Biochemist: The target is a bacterial antibiotic biosynthesis monooxygenase: MIWRRRKEMVAVVAKIRVQEGKMEEALKSMRAFLPHVAQEEGTLLYTVNRDPSDPNLMVVIERYRDHAAFQAHASSPQMAEFFGKAQSFIAAPPELMLLEEIASA

The starting nanobody, numbered sequentially along its chain, is: QVQLVESGGGLVQPGRSLRLSCAASGYTYNPPLMAWYRQAPGKQRELVASIFSGGRAFYADSVKGRFTISRDNGKNTVYLQMNSLKPEDTAVYYCNVFFTNYWGQGTQVTVSS

The two are predicted to dock like this:
Amino acid sequence: MIWRRRKEMVAVVAKIRVQEGKMEEALKSMRAFLPHVAQEEGTLLYTVNRDPSDPNLMVVIERYRDHAAFQAHASSPQMAEFFGKAQSFIAAPPELMLLEEIASA
Amino acid sequence: QVQLVESGGGLVQPGRSLRLSCAASGYTYNPPLMAWYRQAPGKQRELVASIFSGGRAFYADSVKGRFTISRDNGKNTVYLQMNSLKPEDTAVYYCNVFFTNYWGQGTQVTVSS
């Protein structure tokens, strides 16, 4: 490798539809998960967002150094614990856009 | 490394049943969410059913009441029981662990008289 060729950074948009009346439960579970995410070396950005026009939609915007970093996040025991709680408040399977980051500022 | 192996497809007459299996390997604990997708000729791949490690399942409207997804967490295996099959169910069926972009070769299901 060249000196190092640019690694292929990964961007993710995750849409989580929350059951009516369960957004506070969802946020509580996410807040419990976020400290682990903050320690993930390859996770460069992880923001949890709500659509103001759709109060039951949570959107997570994420950046990872490479695909291996994404897999480490996705395969972690803490992610499994989060999903264990998530099945109680989620209204549909998460929708993921797994993206190749082409450019950034 | 993660590998997904689908099996159980075949040619059946309308109204018959098939059971698909998918073994996932390369995990050290239960994948939190597993799913079946299908792709018919000339169409986009579509989600058929998904199941959490705790057992909660979701289904596409076109298969509700006819298909049942289940999983064996001890074997990291997901199953799709397909009853009352219709010609419209003809497709290649793929399993997937959510958060991965790995796809195997799939297993062909053909429903034809």
């Amino acid at each position: 490798m060249i000196w190092r060729r640019r690694k292929e950074m990964v961007a993710v948009v995750a849409k989580i539809r929350v059951q009516e009346g369960k957004m506070e439960e969802a946020l509580k579970s996410m807040r419990a998960f976020l400290p682990h995410v903050a320690q993930e070396e390859g996770t460069l950005l992880y923001t949890v967002n709500r659509d103001p026009s759709d109060p039951n939609l949570m959107v997570v915007i994420e950046r990872y150094r490479d695909h291996a970093a994404f897999q480490a996040h996705a395969s972690s025991p803490q992610m499994a614990e989060f999903f264990g709680k998530a099945q109680s408040f989620i209204a549909a399977p998460p929708e993921l856009m797994l993206l190749e980051e082409i450019a950034s500022a | 490394q993660v590998q997904l192996v689908e099996s159980g497809g075949g040619l059946v007459q309308p109204g018959r049943s098939l059971r698909l299996s998918c073994a996932a390997s390369g995990y050290t604990y239960n994948p939190p969410l597993m799913a079946w997708y299908r792709q018919a000729p000339g169409k986009q791949r579509e989600l058929v059913a998904s199941i959490f490690s705790g057992g909660r399942a979701f289904y596409a409207d076109s298969v509700k009441g006819r298909f049942t997804i289940s999983r064996d967490n001890g074997k990291n295996t997901v199953y799709l029981q397909m009853n009352s099959l219709k010609p419209e169910d003809t497709a290649v069926y793929y399993c997937n662990v959510f958060f991965t972009n790995y796809w195997g070769q799939g297993t062909q299901v053909t429903v034809s008289s």

Structural biologist: All structures and binding effects here are computed rather than measured.

Biochemist: Does the F99V, T100Q candidate bind better than the starting nanobody?

Structural biologist: Yes, predicted binding improves, making it the current lead. In CDR3, the smaller Val99 keeps Phe99's packing against target Phe70, Ala74, Phe83 and Leu96. Where Thr100 only grazes target Gln71, Gln100 takes over position 99's backbone hydrogen bond to it and reaches Ala74. Binder Tyr102 also gains a bond to Gln71.

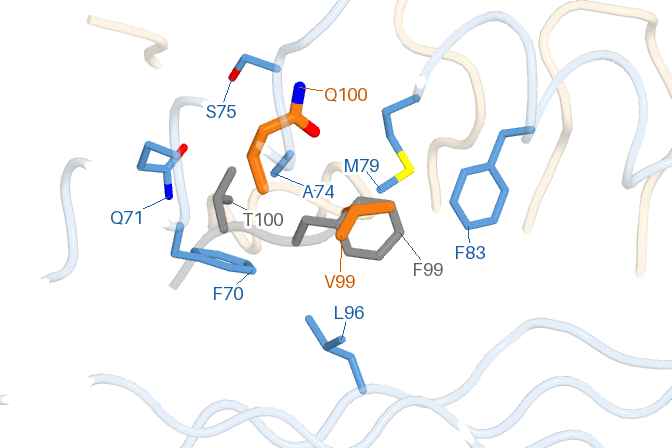
F99V and T100Q near target Phe70, Gln71 and Ala74, with old side chains gray, new ones orange and target residues blue. Each close-up shows one of several predicted models, with close polar atoms joined by dashes; the discussion ignores those that don't recur across predictions.

Biochemist: Are S50T, G54K and F98G worth making?

Structural biologist: Probably; a gain is predicted, and all three carry forward. In CDR2, glancing contacts become firmer: Thr50 rests on target Pro93, and Lys54 meets target Gln87 with packing and a backbone hydrogen bond. That may outweigh losing the Phe98 ring, which lies against target Phe83, Pro94 and Leu96.

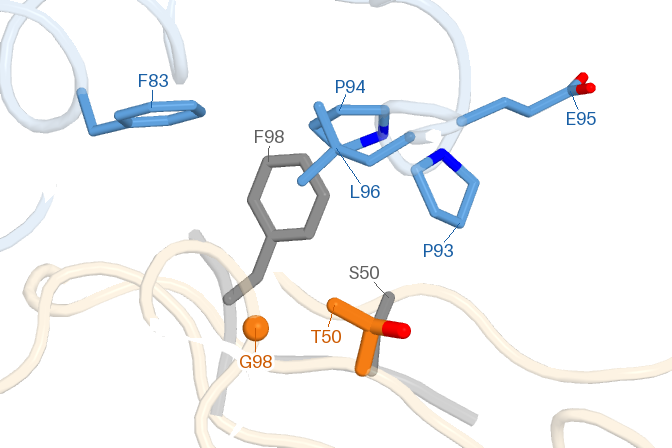
F98G and S50T near target Phe83, Pro93, Pro94 and Leu96.

Biochemist: What happens to affinity with T50S, S53G and K54R?

Structural biologist: Predicted affinity falls sharply, so the lead stands. No reliable pose emerges to explain it, though Ser50 lacks the methyl group that may help threonine fit target Pro93, and Gly53 could loosen CDR2.

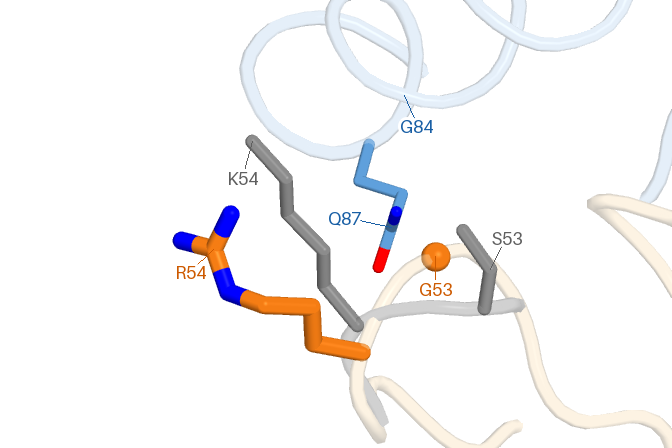
K54R and S53G laid onto the earlier pose, near target Gly84 and Gln87.

Biochemist: Do Y27L, Y29A and R56K improve on the current lead?

Structural biologist: Yes, modelled binding improves, and this becomes the lead. In CDR1, position 27 has no lasting contact either way, and Ala29 gives up tyrosine's contact with target Pro77. Lys56 still lies against target Gln87, without arginine's hydrogen bonds to Gln87 and Ile90. These contacts don't explain the gain.

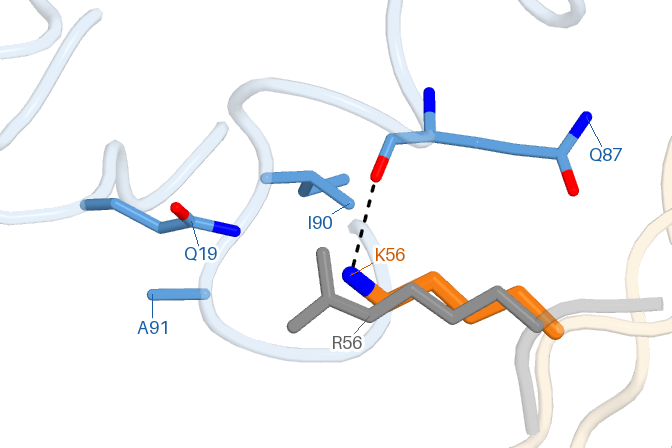
R56K near target Gln87 and Ile90.

Biochemist: How about L33M with Y102A? Worth it?

Structural biologist: Probably not; binding is predicted to fall steeply. Met33 keeps leucine's contact with target Pro94 but loses Phe83. Ala102 cannot make tyrosine's hydrogen bond to target Gln71, and binder Asn101 leaves target Leu98. Either substitution could be responsible.

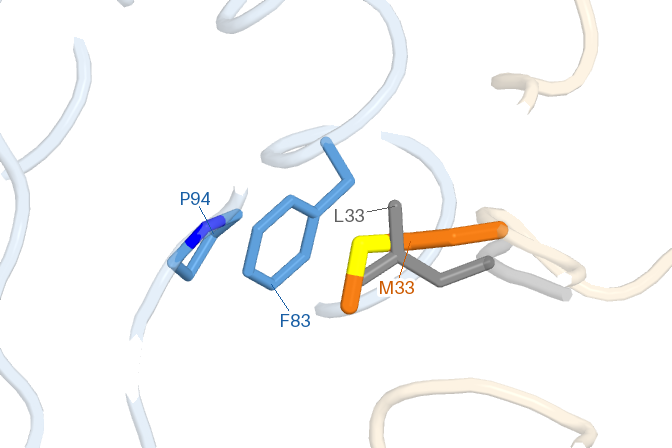
L33M near target Phe83 and Pro94.

Biochemist: What do L33V, G98S and Y102F do to affinity?

Structural biologist: Computed affinity holds steady, so the lead stays. Val33 keeps target Phe83 but loses Pro94, which Ser98 only brushes. Phe102 packs against target Gln71 instead of bonding to it, hinting that a ring alone is useful. Elsewhere, new hydrogen bonds from binder Ser53 and Gln100 may offset lost packing.

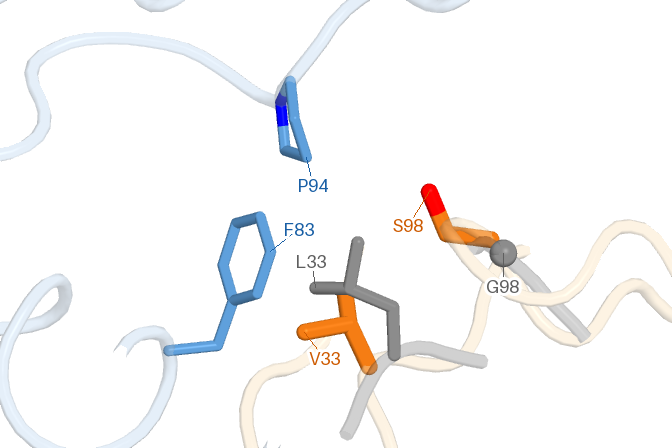
L33V and G98S near target Phe83 and Pro94.

Biochemist: Does the Q100T, N101P candidate bind better?

Structural biologist: No, predicted binding declines greatly. Pro101 still meets target Leu98, but Thr100 loses glutamine's backbone bond to target Gln71 and its packing on Ala74. Binder Val99 also leaves target Ala74 and Met79. A branched residue beside a rigid proline may distort CDR3.

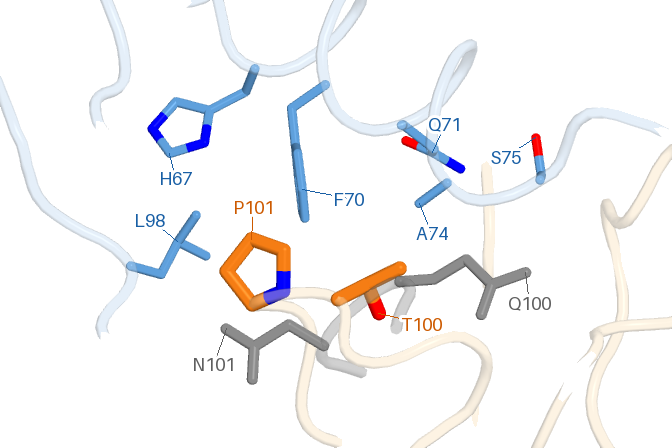
Q100T and N101P near target Gln71, Ala74 and Leu98.

Biochemist: Would N30T and L33F be worthwhile?

Structural biologist: Probably, yes. A gain is expected, and both join the lead. Position 30 makes no stable contact before or after. Phe33 touches target Phe83 and Pro94, as leucine does, and its larger ring may fill that hydrophobic patch better, though its effect isn't isolated.

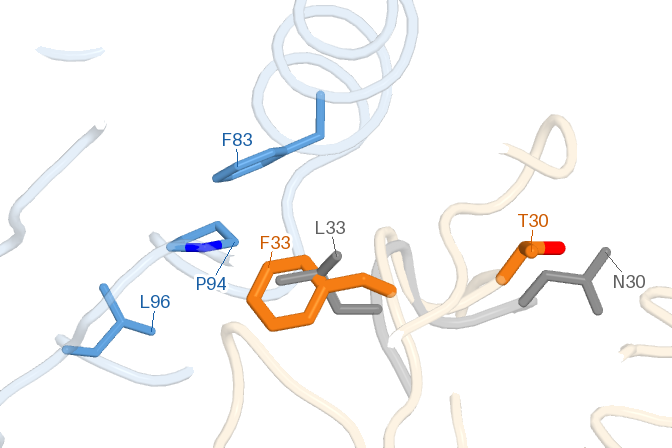
L33F and N30T, with target Phe83, Pro94 and Leu96.

Biochemist: What happens when K56R and V99F restore two starting residues?

Structural biologist: Predicted affinity drops heavily. Arg56 bonds to the backbone of target Gln87 and Ile90 but lacks the packing Lys56 has on both in the current lead. Phe99 trades target Ala74 for Pro94 and Leu96, while binder Gln100 loses its hold on Gln71 and Ala74. The bulky ring may displace its neighbor.

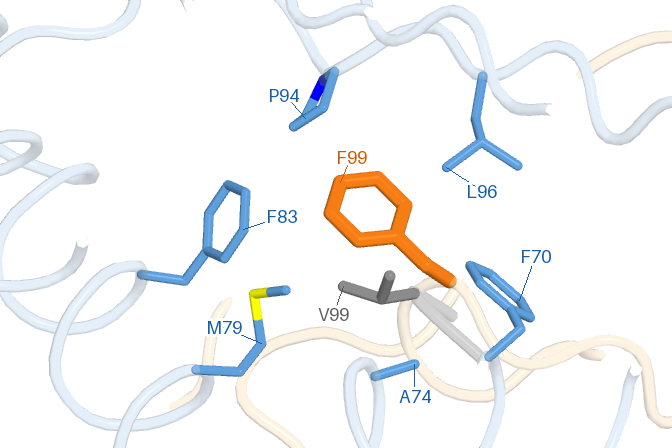
V99F near target Ala74, Met79, Phe83 and Leu96.

Biochemist: Do P32E, K54R and N101R beat the current lead?

Structural biologist: No, modelled binding is far weaker, with no dependable pose. In the lead, Pro32 touches target Phe83 and Asn101 touches target Leu98, so charges may suit those nonpolar partners poorly. Arg54 could also disturb the contact with target Gln87.

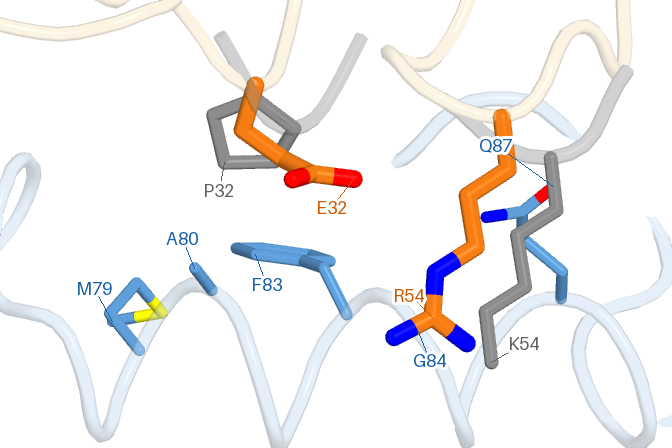
P32E and K54R near target Phe83 and Gln87.

Biochemist: Is F52D with N101V worth trying?

Structural biologist: Probably not; a large loss is predicted, and the binder's placement is uncertain. Phe52 nestles among target Phe83, Gln87, Ile90 and Pro94, where a small, charged aspartate would probably be costly to bury. Replacing Asn101 beside target Leu98 may contribute.

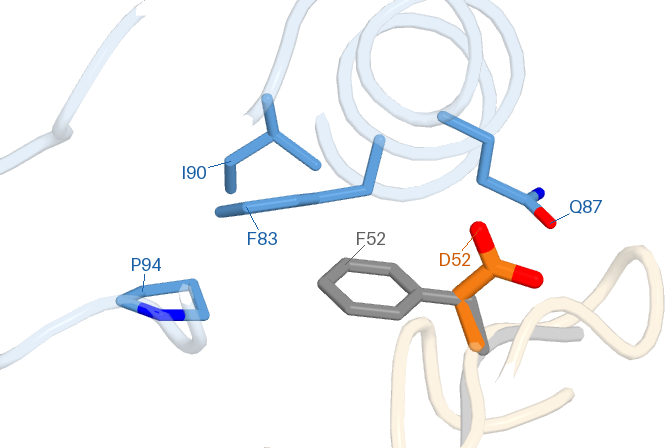
F52D laid onto the earlier pose, near target Phe83, Ile90 and Pro94.

Biochemist: How does affinity respond to T50L and F58E?

Structural biologist: It is predicted to fall sharply, again without a trustworthy pose. Phe58 covers target Ile90, Ala91, Ala92 and Pro93, a nonpolar loop unlikely to welcome glutamate. Leucine may also be too large for Thr50's place against Pro93.

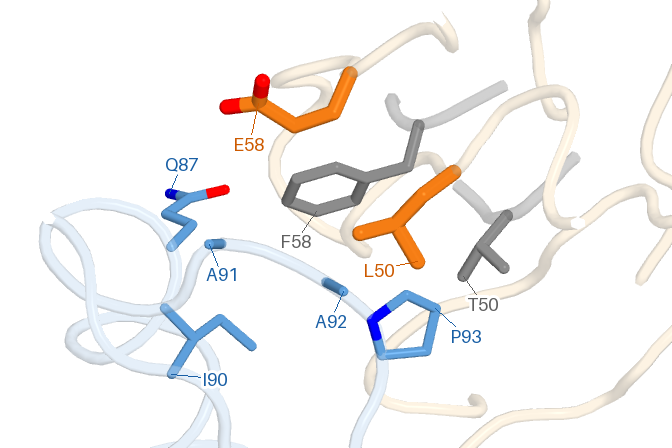
F58E and T50L near target Ile90, Ala91, Ala92 and Pro93.

Biochemist: Does binding improve with F33Y, S53N and Q100S?

Structural biologist: No, predicted binding is on a par, and the lead is unchanged. Tyr33 preserves the ring contacts with target Phe83 and Pro94. Asn53 bonds to the backbone of target Ala80, whereas serine only skims Gln87. Ser100 loses target Ala74 but keeps the backbone bond to Gln71 and adds another. Extra hydrogen bonds need not bring a net gain.

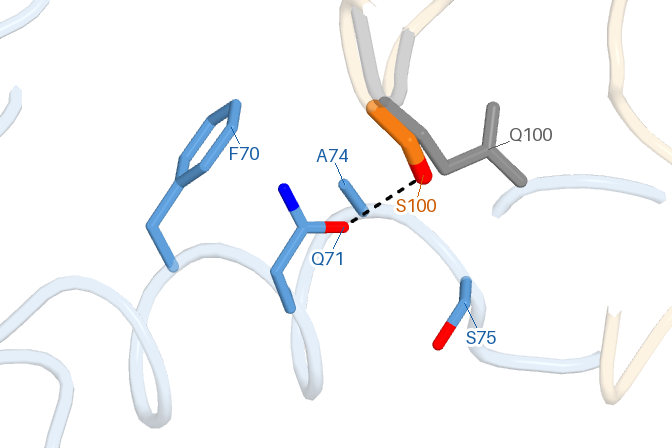
Q100S near target Gln71 and Ala74.

Biochemist: Would F52Y and K56R pay off?

Structural biologist: Probably not; much weaker binding is expected. Tyr52 retains only target Gln87, losing Phe83, Ile90 and Pro94, perhaps because its hydroxyl fits that hydrophobic site badly. Arg56 again lacks lysine's packing, and binder Lys54 loses its backbone bond to Gln87.

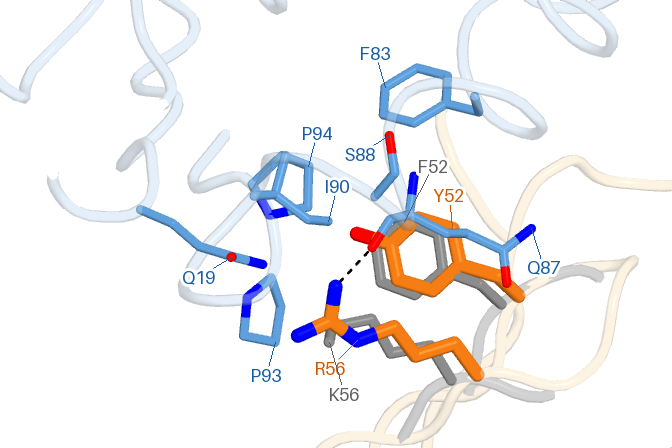
F52Y and K56R near target Phe83, Gln87, Ile90 and Pro94.

Biochemist: What happens to affinity with A29V, P32R and K56Q?

Structural biologist: Computed affinity falls a long way. Position 29 has little contact to lose, but Arg32 abandons proline's partner, target Phe83, and Gln56 loses lysine's hold on target Gln87 and Ile90. Binder Phe52 and Lys54 shed contacts too, suggesting that CDR2 shifts.

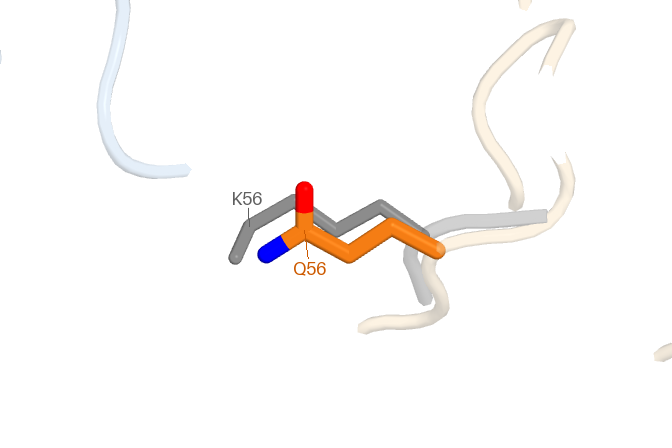
K56Q, with the old binder laid onto the new pose and no target residue near enough to draw.

Biochemist: Is the K54N, Q100T candidate better than the current lead?

Structural biologist: No, predicted binding declines markedly. Asn54 still contacts target Gln87, but the bonds to it from the binder backbone at 54 and 56 give way to side-chain bonds. Thr100 touches target Gln71 without glutamine's backbone bond or Ala74 contact. Those backbone bonds may help seat both loops.

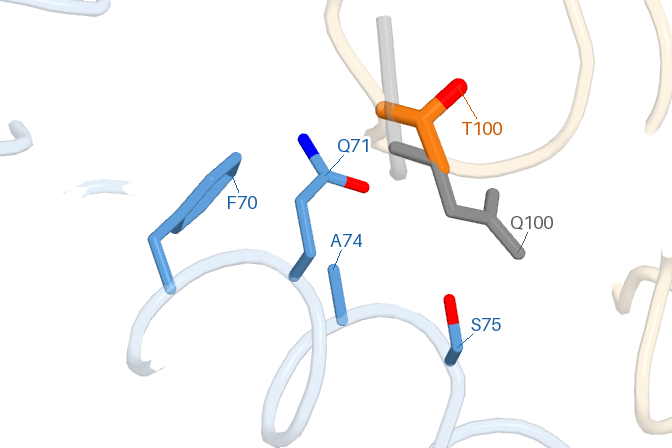
Q100T near target Gln71 and Ala74.

Biochemist: Are K54I, V99R and Q100N worth it?

Structural biologist: Probably not; a steep fall is predicted, with no clear pose. Arg99 would put a long, charged chain where valine fits against target Ala74, Met79 and Phe83. The other substitutions could upset the backbone bonds to target Gln87 and Gln71.

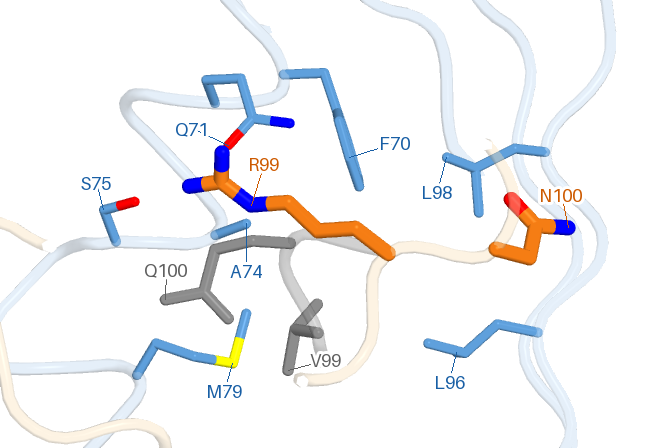
V99R and Q100N laid onto the earlier pose, near target Gln71, Ala74 and Met79.

Biochemist: Which design comes out best overall?

Structural biologist: The one carrying Y27L, Y29A, N30T, L33F, S50T, G54K, R56K, F98G, F99V and T100Q. It is predicted to bind far better than the start, with a confidently modelled interface: QVQLVESGGGLVQPGRSLRLSCAASGLTATPPFMAWYRQAPGKQRELVATIFSKGKAFYADSVKGRFTISRDNGKNTVYLQMNSLKPEDTAVYYCNVGVQNYWGQGTQVTVSS

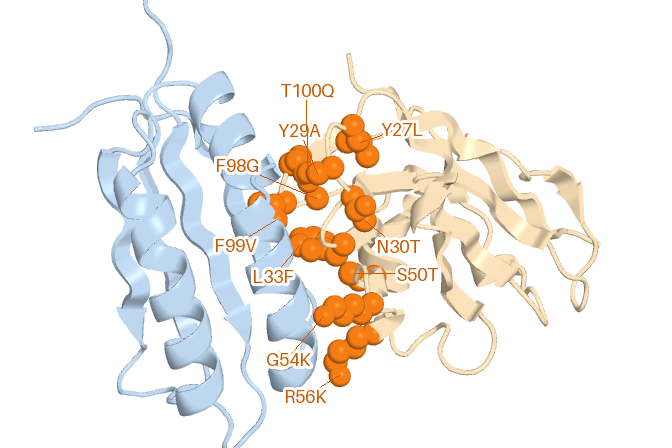
The final complex, with the target pale blue, the binder pale orange and side chains that differ from the start as orange spheres.

Biochemist: So what does this target want from a binder?

Structural biologist: The predictions favor a hydrophobic center flanked by hydrogen bonds. Binder Pro32, an aromatic residue at 33, Phe52 and a compact Val99 surround target Phe83, while binder Leu47, Thr50 and Phe58 cover the loop around target Pro93. On one flank, binder Lys54, Gly55 and Lys56 make backbone bonds to target Gln87. On the other, glutamine or serine at 100 keeps a backbone bond to target Gln71, supported by a ring at 102, with binder Asn101 against target Leu98.

They disfavor charges at binder positions 32, 52, 58 and 99, along with Tyr52, Arg56, Thr100 and Ala102. Every candidate combines substitutions, so each of these preferences remains an inference.